# A minibinder against a four-helix bundle

The starting design is an 83-residue, three-helix minibinder lying against a four-helix bundle protein from Occallatibacter riparius, possibly just one domain of it. All structures and outcomes here come from computation, and none is measured.

Target: MDLSEAVYKLTVDFPNSELFGLTNQLRRASVSTASNIAEGYGKCTRGEYVQFLGHARGSNFEVQTQLMLPKRLKFGSDQHRQNAERLSDEVSRMLVAIMTKLRK

Starting design: SLSAVEYALETYKEILELLKEIFNTDDMDEIGKLLAKVMVKAFKIEALMEAEAQGGKDVDKVVKEFEKVEEELDKAIEEKENQ

Computed backbone of the complex, before any changes:
């Protein structure tokens, strides 16, 4: 069981299951996010930064997929969707470039 | 007020600029500071997409909470730079 699965199980309540994802994001935003990031920032090796960037790349792909799904076409106009695609591609390319640079 | 998509697109632009800064420096302390900001903004995008998926009524709440987290992160970074 990984850490994210353990956190998910601790906070899931059936009547509030639709709010679980948002509640988790708000908890991250308000309780420990700044402290965890400040702690990680001070202790990372180059390899840990590469792993961190790999995780960020995976999250970026998930957001891109959500924007491209047919039922998500209501998120915004075609202009907004095309902008999201372009920005997501640029972010993905930059993450790869930075990971390549840091592995050297 | 902006929609979740508009907030997410703005946040994507901010992430891209931070990644350009990361690419252009070899200072590992600067890279760490910039990655911390990227991570908080990545969490903000995930929260915005979740709020939109649930009908969009919590979008402004997400924005306000992440403004606080970004301010706290900036303060924590400043404290480390002054040590």
């Amino acid at each position: 069981m990984d850490l994210s699965e353990a956190v998910y199980k601790l906070t899931v309540d059936f009547p509030n299951s639709e709010l679980f994802g948002l509640t988790n994001q708000l908890r991250r935003a308000s309780v420990s996010t700044a402290s965890n990031i400040a702690e990680g920032y001070g202790k990372c090796t180059r390899g840990e930064y590469v792993q961190f960037l790999g995780h960020a790349r995976g999250s970026n792909f998930e957001v891109q997929t959500q924007l491209m799904l047919p039922k998500r076409l209501k998120f915004g106009s075609d202009q907004h969707r095309q902008n999201a695609e372009r920005l997501s591609d640029e972010v993905s390319r930059m993450l790869v470039a930075i990971m390549t640079k840091l592995r050297k | 007020s902006l929609s979740a998509v508009e907030y997410a697109l703005e946040t994507y632009k901010e992430i891209l600029e931070l990644l350009k800064e990361i690419f252009n420096t070899d200072d590992m302390d600067e890279i760490g500071k910039l990655l911390a900001k990227v991570m908080v903004k990545a969490f903000k995008i995930e929260a915005l997409m979740e709020a939109e998926a649930q009908g969009g009524k919590d979008v402004d709440k997400v924005v306000k909470e992440f403004e606080k987290v970004e301010e706290e992160l900036d303060k924590a970074i400043e404290e480390k730079e002054n040590q």

The binder's helix 1 runs along the target from F75 and H80 to K101. Helix 2 meets the target's Y49, F52 and S59, while helix 3 makes scattered contacts.

Each trial modifies the template, the best design so far. Substitutions and positions always belong to the binder.

## Helix 1 and the target's Y49 region

Trial 1. In helix 1, position 19 sits among the target's V91, M94, L95 and I98, while loop position 58 touches its L22. How would you categorise L to I at position 19 with D to Q at position 58?

Prediction: strongly affinity-reducing. No reliable pose emerges. Isoleucine branches close to the backbone and may fit this hydrophobic patch poorly, though either substitution could be responsible.

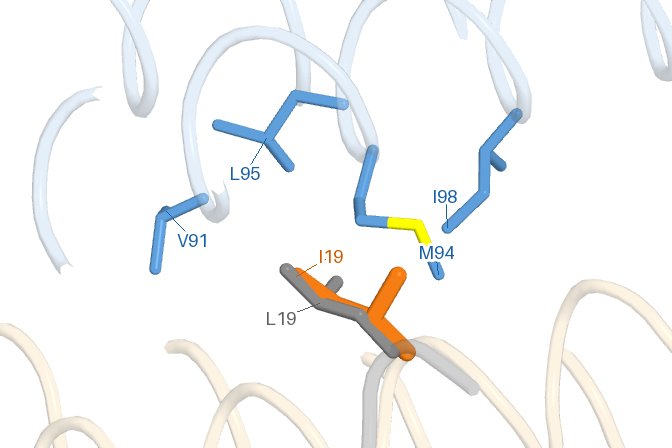
L to I at position 19 beside the target's V91, M94, L95 and I98, with the old side chain gray, the new orange and target residues blue. The close-ups each come from a single predicted structure, whose polar contacts are dashed; the text goes by what most predictions agree on, which may be fewer bonds.

Trial 2. Position 16 contacts the target's E90 and V91, position 31 in helix 2 its Y49, and position 69 in helix 3 its A29. How would L to F at position 16, I to F at position 31 and V to I at position 69 change engagement?

Prediction: engagement weakens. Position 16 trades the target's V91 for M94, 31 adds L102, and 69 moves to V31. The binder's T25 loses its backbone hydrogen bond to the target's K101, perhaps because the bulkier residues disturb the fit.

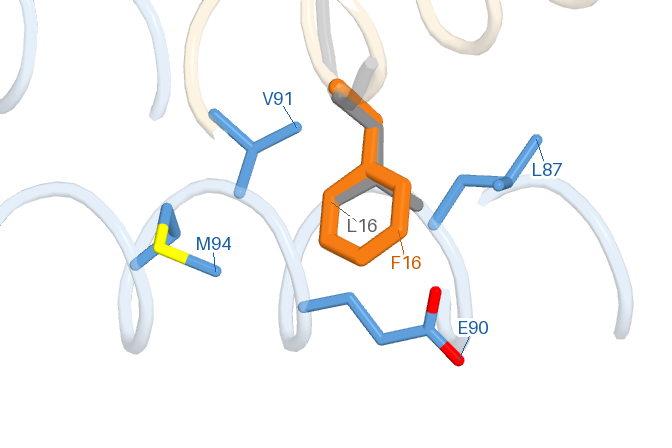
L to F at position 16, near the target's E90, V91 and M94.

Trial 3. Along helix 2, position 33 touches the target's Y41, position 35 its Y49, F52 and L53, and position 50 its G21 and L22. Can I order K to Y at position 33, L to F at position 35 and E to T at position 50 without losing binding?

Prediction: yes, binding should hold roughly steady, so the template stays. The pose shifts, and position 35 keeps the target's Y49 and L53. Positions 33 and 50 lose steady contact, suggesting they contribute little.

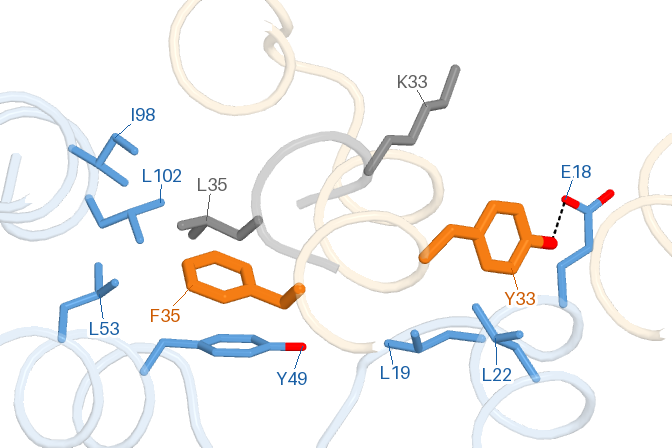
L to F at position 35 and K to Y at position 33, with the target's Y49 and L53.

Trial 4. Position 24 grazes the target's K101, position 28 rests against its R46, Y49 and L102, and position 33 meets its Y41. Which category fits N to D at position 24, M to P at position 28 and K to E at position 33?

Prediction: affinity-reducing. The binder moves, and proline holds only a backbone hydrogen bond to the target's Y49. Positions 24 and 33 make glancing contact. Lost methionine packing may matter, as may the binder's E46 nearing the like-charged target E62.

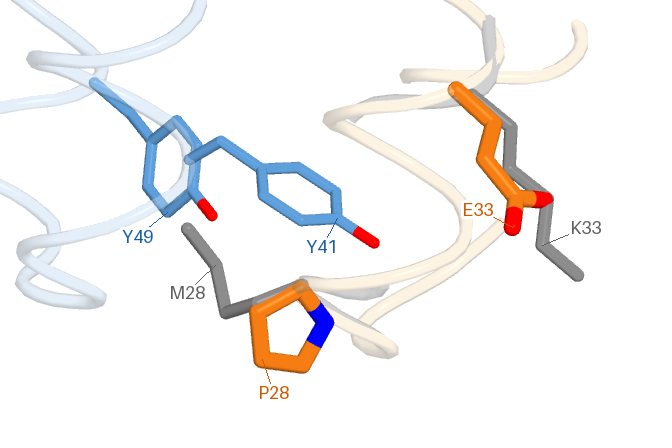
M to P at position 28 and K to E at position 33 near the target's Y41 and Y49, with the old binder overlaid on the new pose.

## Around the target's L87 and F52

Trial 5. In helix 1, position 5 touches the target's F75 and H80. Position 12 hydrogen-bonds to its N60 and contacts V63, L87 and S88. What do V to A at position 5 and Y to L at position 12 do to engagement?

Prediction: engagement strengthens, and this becomes the template. In a shifted pose, alanine meets the target's L73 and leucine its L87, S88 and V91. The smaller side chains may seat the binder better, outweighing the lost hydrogen bond.

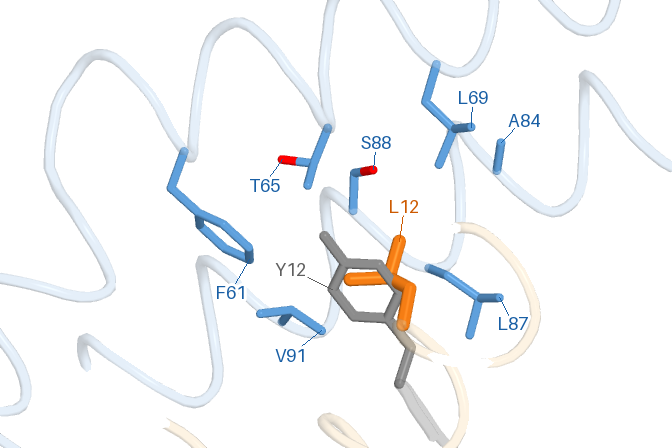
Y to L at position 12, among the target's L87, S88 and V91.

Trial 6. Positions 5 and 12 sit as just described, while position 39 in helix 2 contacts the target's T33, I37, F52, H55 and A56. Can I safely order A to V at position 5, L to Y at position 12 and M to F at position 39?

Prediction: no, binding likely drops. Valine meets the target's H80, tyrosine keeps leucine's partners, and phenylalanine slides toward A29 and S30. Neighbouring helix 2 contacts disappear. The rigid ring, the reversal of trial 5, or both could be responsible.

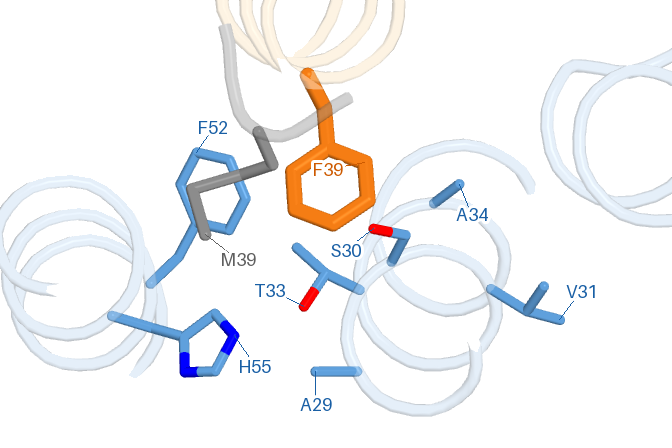
M to F at position 39, with the target's A29, S30, T33 and F52.

Trial 7. Position 13 touches the target's L87, position 19 its patch around L95, and position 35 its I37, Y49, F52 and L53. How would you categorise K to Y at position 13, L to I at position 19 and L to M at position 35?

Prediction: strongly affinity-reducing. The model finds no dependable pose. Isoleucine at 19 is shared with trial 1, which makes it a suspect, although it never appears alone.

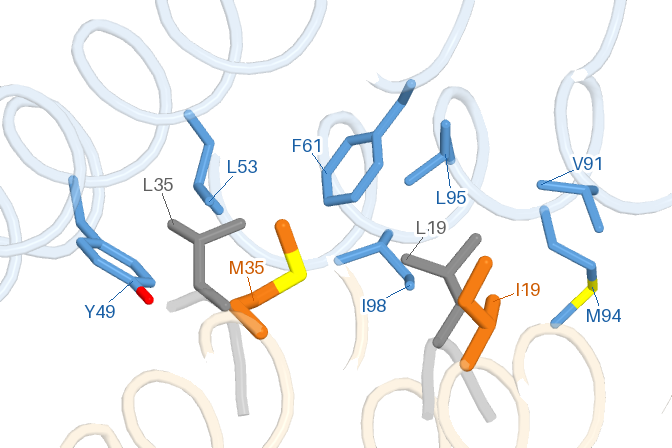
L to I at position 19 and L to M at position 35, with the target's Y49, L53, L95 and I98.

Trial 8. Position 28 lies against the target's R46 and Y49, and position 46, midway along helix 2, against its L26. How would M to W at position 28 and E to A at position 46 change engagement?

Prediction: engagement weakens sharply. Tryptophan keeps both partners and adds the target's L102, but alanine has no steady contact, and other helix 2 contacts fall away. Added bulk at one spot and lost reach at another may unsettle the helix.

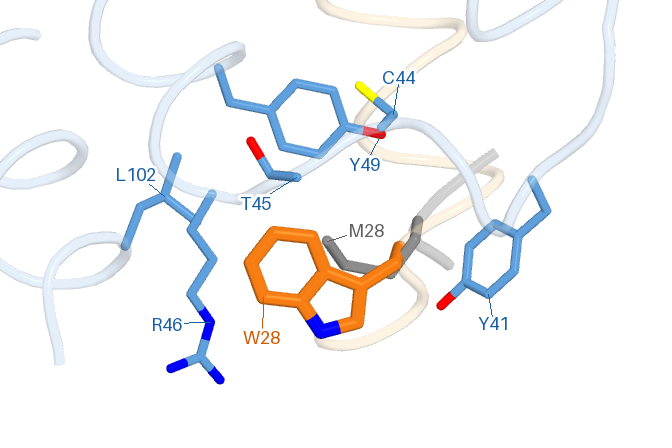
M to W at position 28, near the target's R46, Y49 and L102.

## The target's F75 loop and neighbouring helices

Trial 9. Late in helix 2, position 52 leans on the target's R72. Can I order E to L at position 52 without worrying about binding?

Prediction: yes, binding should improve, and this becomes the template. Leucine settles against the target's L73 and F75. With only one substitution, the credit is clear, and the likely reason is that these greasy side chains suit a hydrophobic partner better than a charged one.

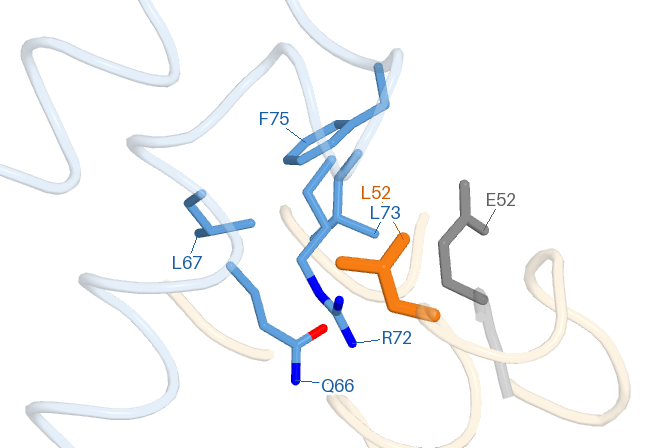
E to L at position 52, with the target's R72, L73 and F75.

Trial 10. Position 13 rests on the target's L87, while position 68 in helix 3 has no steady partner. Which category fits K to Y at position 13 with K to R at position 68?

Prediction: affinity-reducing. Tyrosine keeps the target's L87, and arginine brushes its V31. The binder's M39 and F43 lose some packing, but the local contacts offer no clear explanation.

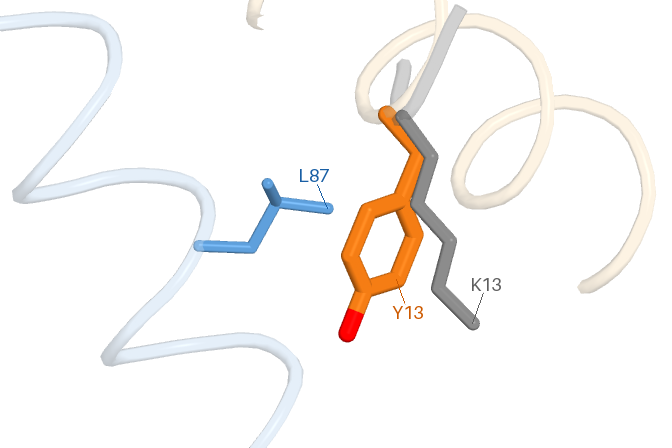
K to Y at position 13, beside the target's L87.

Trial 11. In helix 1, position 9 nestles against the target's L67 and A84. What does L to D at position 9 do to engagement?

Prediction: engagement weakens greatly. Aspartate only skims the target's H80, N83, A84 and L87. A short, charged side chain probably cannot replace leucine's packing and is costly to shield from water.

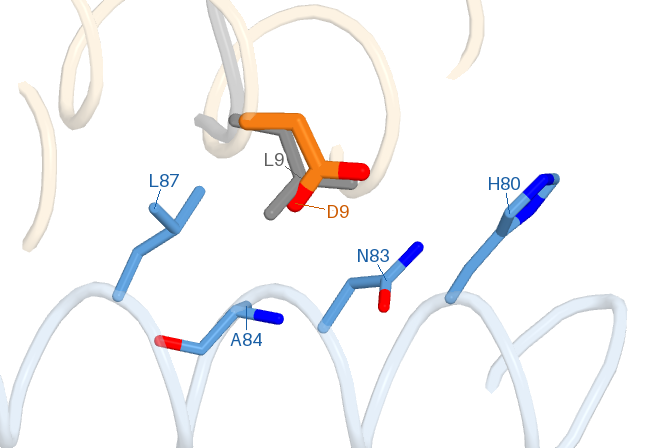
L to D at position 9 near the target's H80, N83, A84 and L87, with the old binder overlaid on the new pose.

## Helix 2 and the target's K101 region

Trial 12. Position 23, ending helix 1, covers the target's M94, A97, I98 and K101. Position 39 contacts its T33, I37, F52 and H55, and position 46 hydrogen-bonds to its H55 and S59. Can I safely order F to L at position 23, M to A at position 39 and E to A at position 46?

Prediction: no, binding likely drops steeply. The pose shifts. Leucine keeps a backbone hydrogen bond to the target's K101 but stops packing against it, position 39 loses steady contact, and 46 merely touches the target's Q64. Shrinking all three probably removes too much interface.

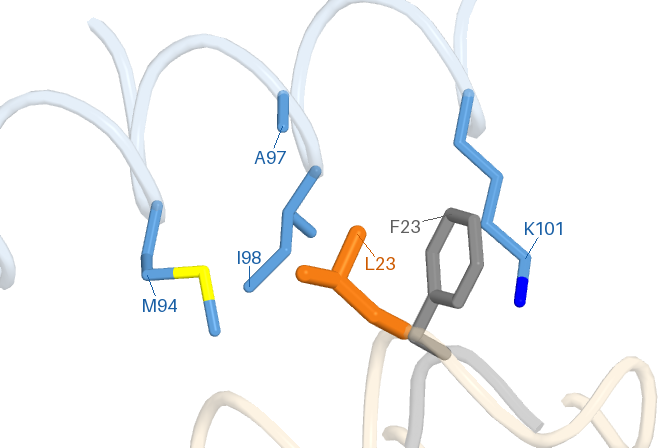
F to L at position 23, with the target's M94, A97, I98 and K101.

Trial 13. Position 35 contacts the target's Y49, F52 and L53, position 38 grazes its A56, and position 66 in helix 3 meets its L26 and R27. How would you categorise L to Y at position 35, V to I at position 38 and F to W at position 66?

Prediction: strongly affinity-reducing. The binder moves: tyrosine loses the target's Y49, isoleucine reaches F61, and tryptophan only brushes T23 and R27. Since phenylalanine at 35 is tolerated in trial 3, the hydroxyl or the combined bulk is a likelier problem than the ring.

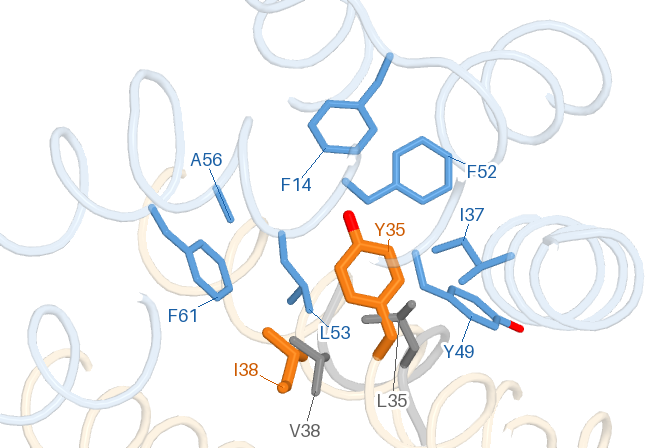
L to Y at position 35 and V to I at position 38, with the target's F52, L53 and F61.

Trial 14. Position 42 touches the target's A56 and bonds to its S59 through the backbone. Position 45 also meets the target's S59, and position 69 its R27 and V31. How would A to Q at position 42, I to V at position 45 and V to E at position 69 change engagement?

Prediction: engagement strengthens, and this becomes the template. In an adjusted pose, glutamine hydrogen-bonds to the target's S59 and lies against N60, valine meets V63, and glutamate keeps V31. A polar side chain plausibly suits that serine and asparagine, though no substitution can take sole credit.

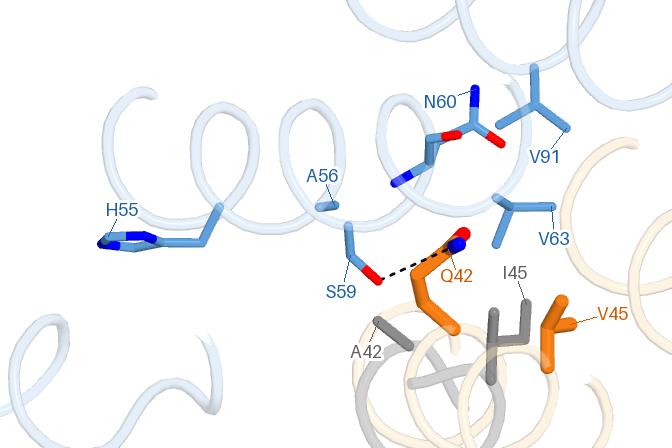
A to Q at position 42 and I to V at position 45, with the target's S59, N60 and V63.

## The target's S59 and the helix 1 contacts

Trial 15. Position 46 rests against the target's S59 and hydrogen-bonds to it. Can I order E to H at position 46 without losing binding?

Prediction: yes, binding should stay about level, and the template stands. Histidine bonds to the target's S59, including its backbone, and touches E62. Hydrogen bonding may matter more here than negative charge.

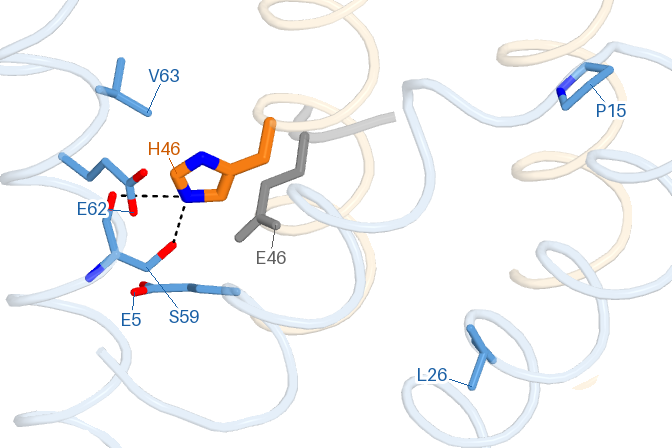
E to H at position 46, near the target's S59 and E62.

Trial 16. Position 12 contacts the target's A84 and L87, and position 16 its E90 and V91. Which category fits L to A at position 12 with L to F at position 16?

Prediction: strongly affinity-reducing. No trustworthy pose remains. Alanine may leave a gap while phenylalanine crowds the next turn. Trial 2 keeps a pose with that phenylalanine, hinting that the alanine adds to the damage.

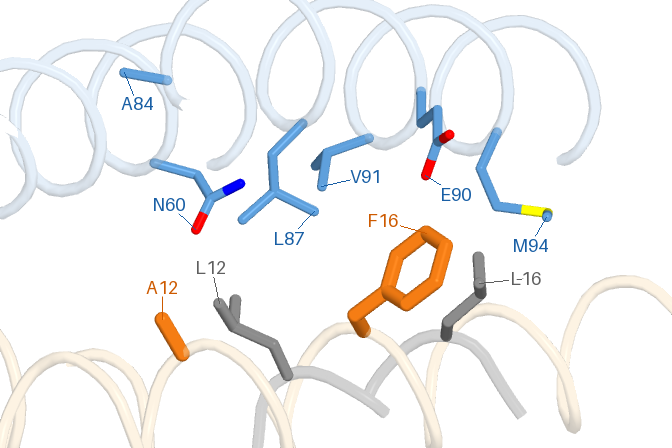
L to A at position 12 and L to F at position 16, with the target's A84, L87, E90 and V91.

Trial 17. Position 5 touches the target's F75 and H80, and position 46 bonds to its S59. What do A to V at position 5 and E to H at position 46 do to engagement?

Prediction: engagement is essentially unchanged, so the template stays. Valine keeps alanine's partners, and histidine behaves as in trial 15. Position 5 apparently accepts either residue, which hints that position 12 drives the gain in trial 5.

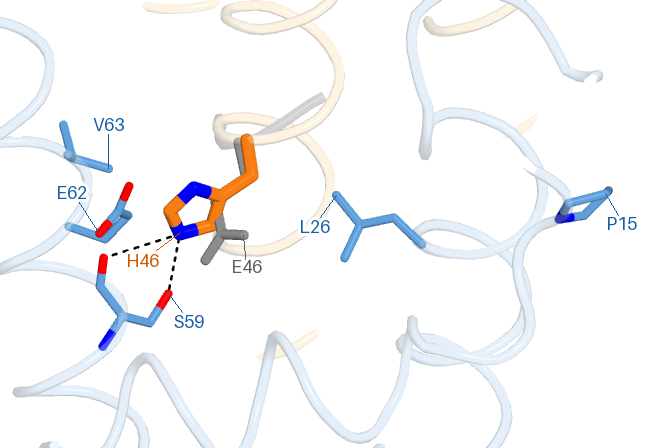
E to H at position 46, with the target's S59, E62 and V63.

Trial 18. In helix 2, position 43 lies on the target's S30. Can I safely order F to L at position 43?

Prediction: no, binding likely drops. Leucine meets the target's A6, V7 and L10 in a shifted pose, and helix 1 loses contacts with the target's F75 and A84. The ring may help hold the binder's orientation.

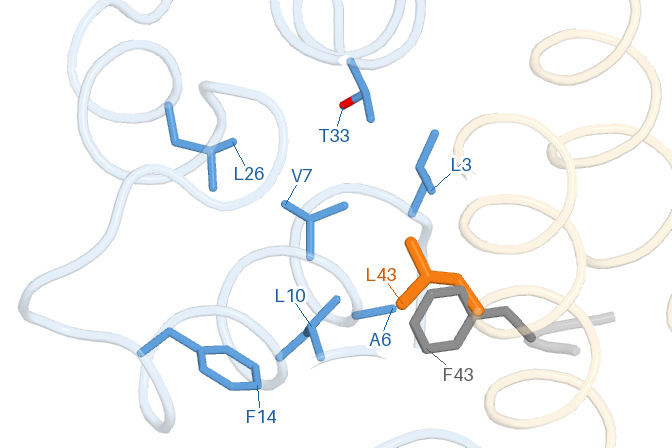
F to L at position 43, near the target's A6, V7 and L10.

Trial 19. Position 23 covers the target's M94, A97, I98 and K101, while positions 42 and 46 both hydrogen-bond to its S59. How would you categorise F to L at position 23, Q to K at position 42 and E to A at position 46?

Prediction: strongly affinity-reducing. The pose shifts, leucine again stops packing against the target's K101, lysine only grazes A56 and S59, and alanine has no steady partner. Losing the bonds to S59 probably contributes. Alanine at 46 accompanies a large predicted loss every time, but is never tried alone.

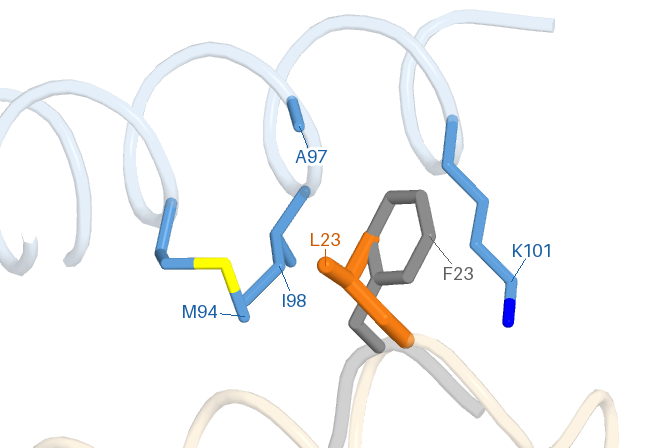
F to L at position 23, beside the target's M94, A97, I98 and K101.

## What the target wants

The best design comes from trial 14 and carries the substitutions of trials 5, 9 and 14. It is predicted to bind far better than the start, with a confidently modelled interface.

Final design: SLSAAEYALETLKEILELLKEIFNTDDMDEIGKLLAKVMVKQFKVEALMEALAQGGKDVDKVVKEFEKEEEELDKAIEEKENQ

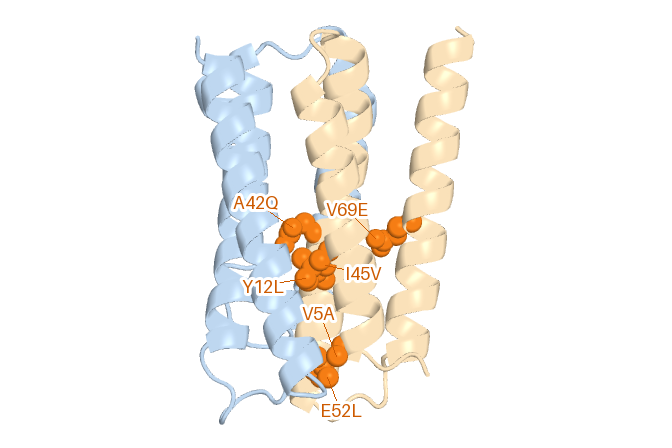
The whole final complex, with the target pale blue, the binder pale orange and side chains differing from the start as orange spheres.

The predictions favor a hydrophobic stripe on the binder's helix 1: leucines at positions 9, 12, 16 and 19 and phenylalanine at 23, following the target from F75 and A84 to I98 and K101. Position 5 takes alanine or valine.

On helix 2, they favor leucine at 52 against the target's L73 and F75, phenylalanine at 43, and leucine or perhaps phenylalanine at 35 against its Y49 and L53. The target's polar S59 appears to want hydrogen-bonding partners, with glutamine at 42 and glutamate or histidine at 46.

The clearest things to avoid are aspartate at 9 and leucine at 43, each tried alone. With less certainty, since they come in combinations, the predictions also disfavor isoleucine at 19, alanine at 12 or 46, tyrosine at 13, phenylalanine at 16, leucine at 23 and replacing the methionines at 28 and 39.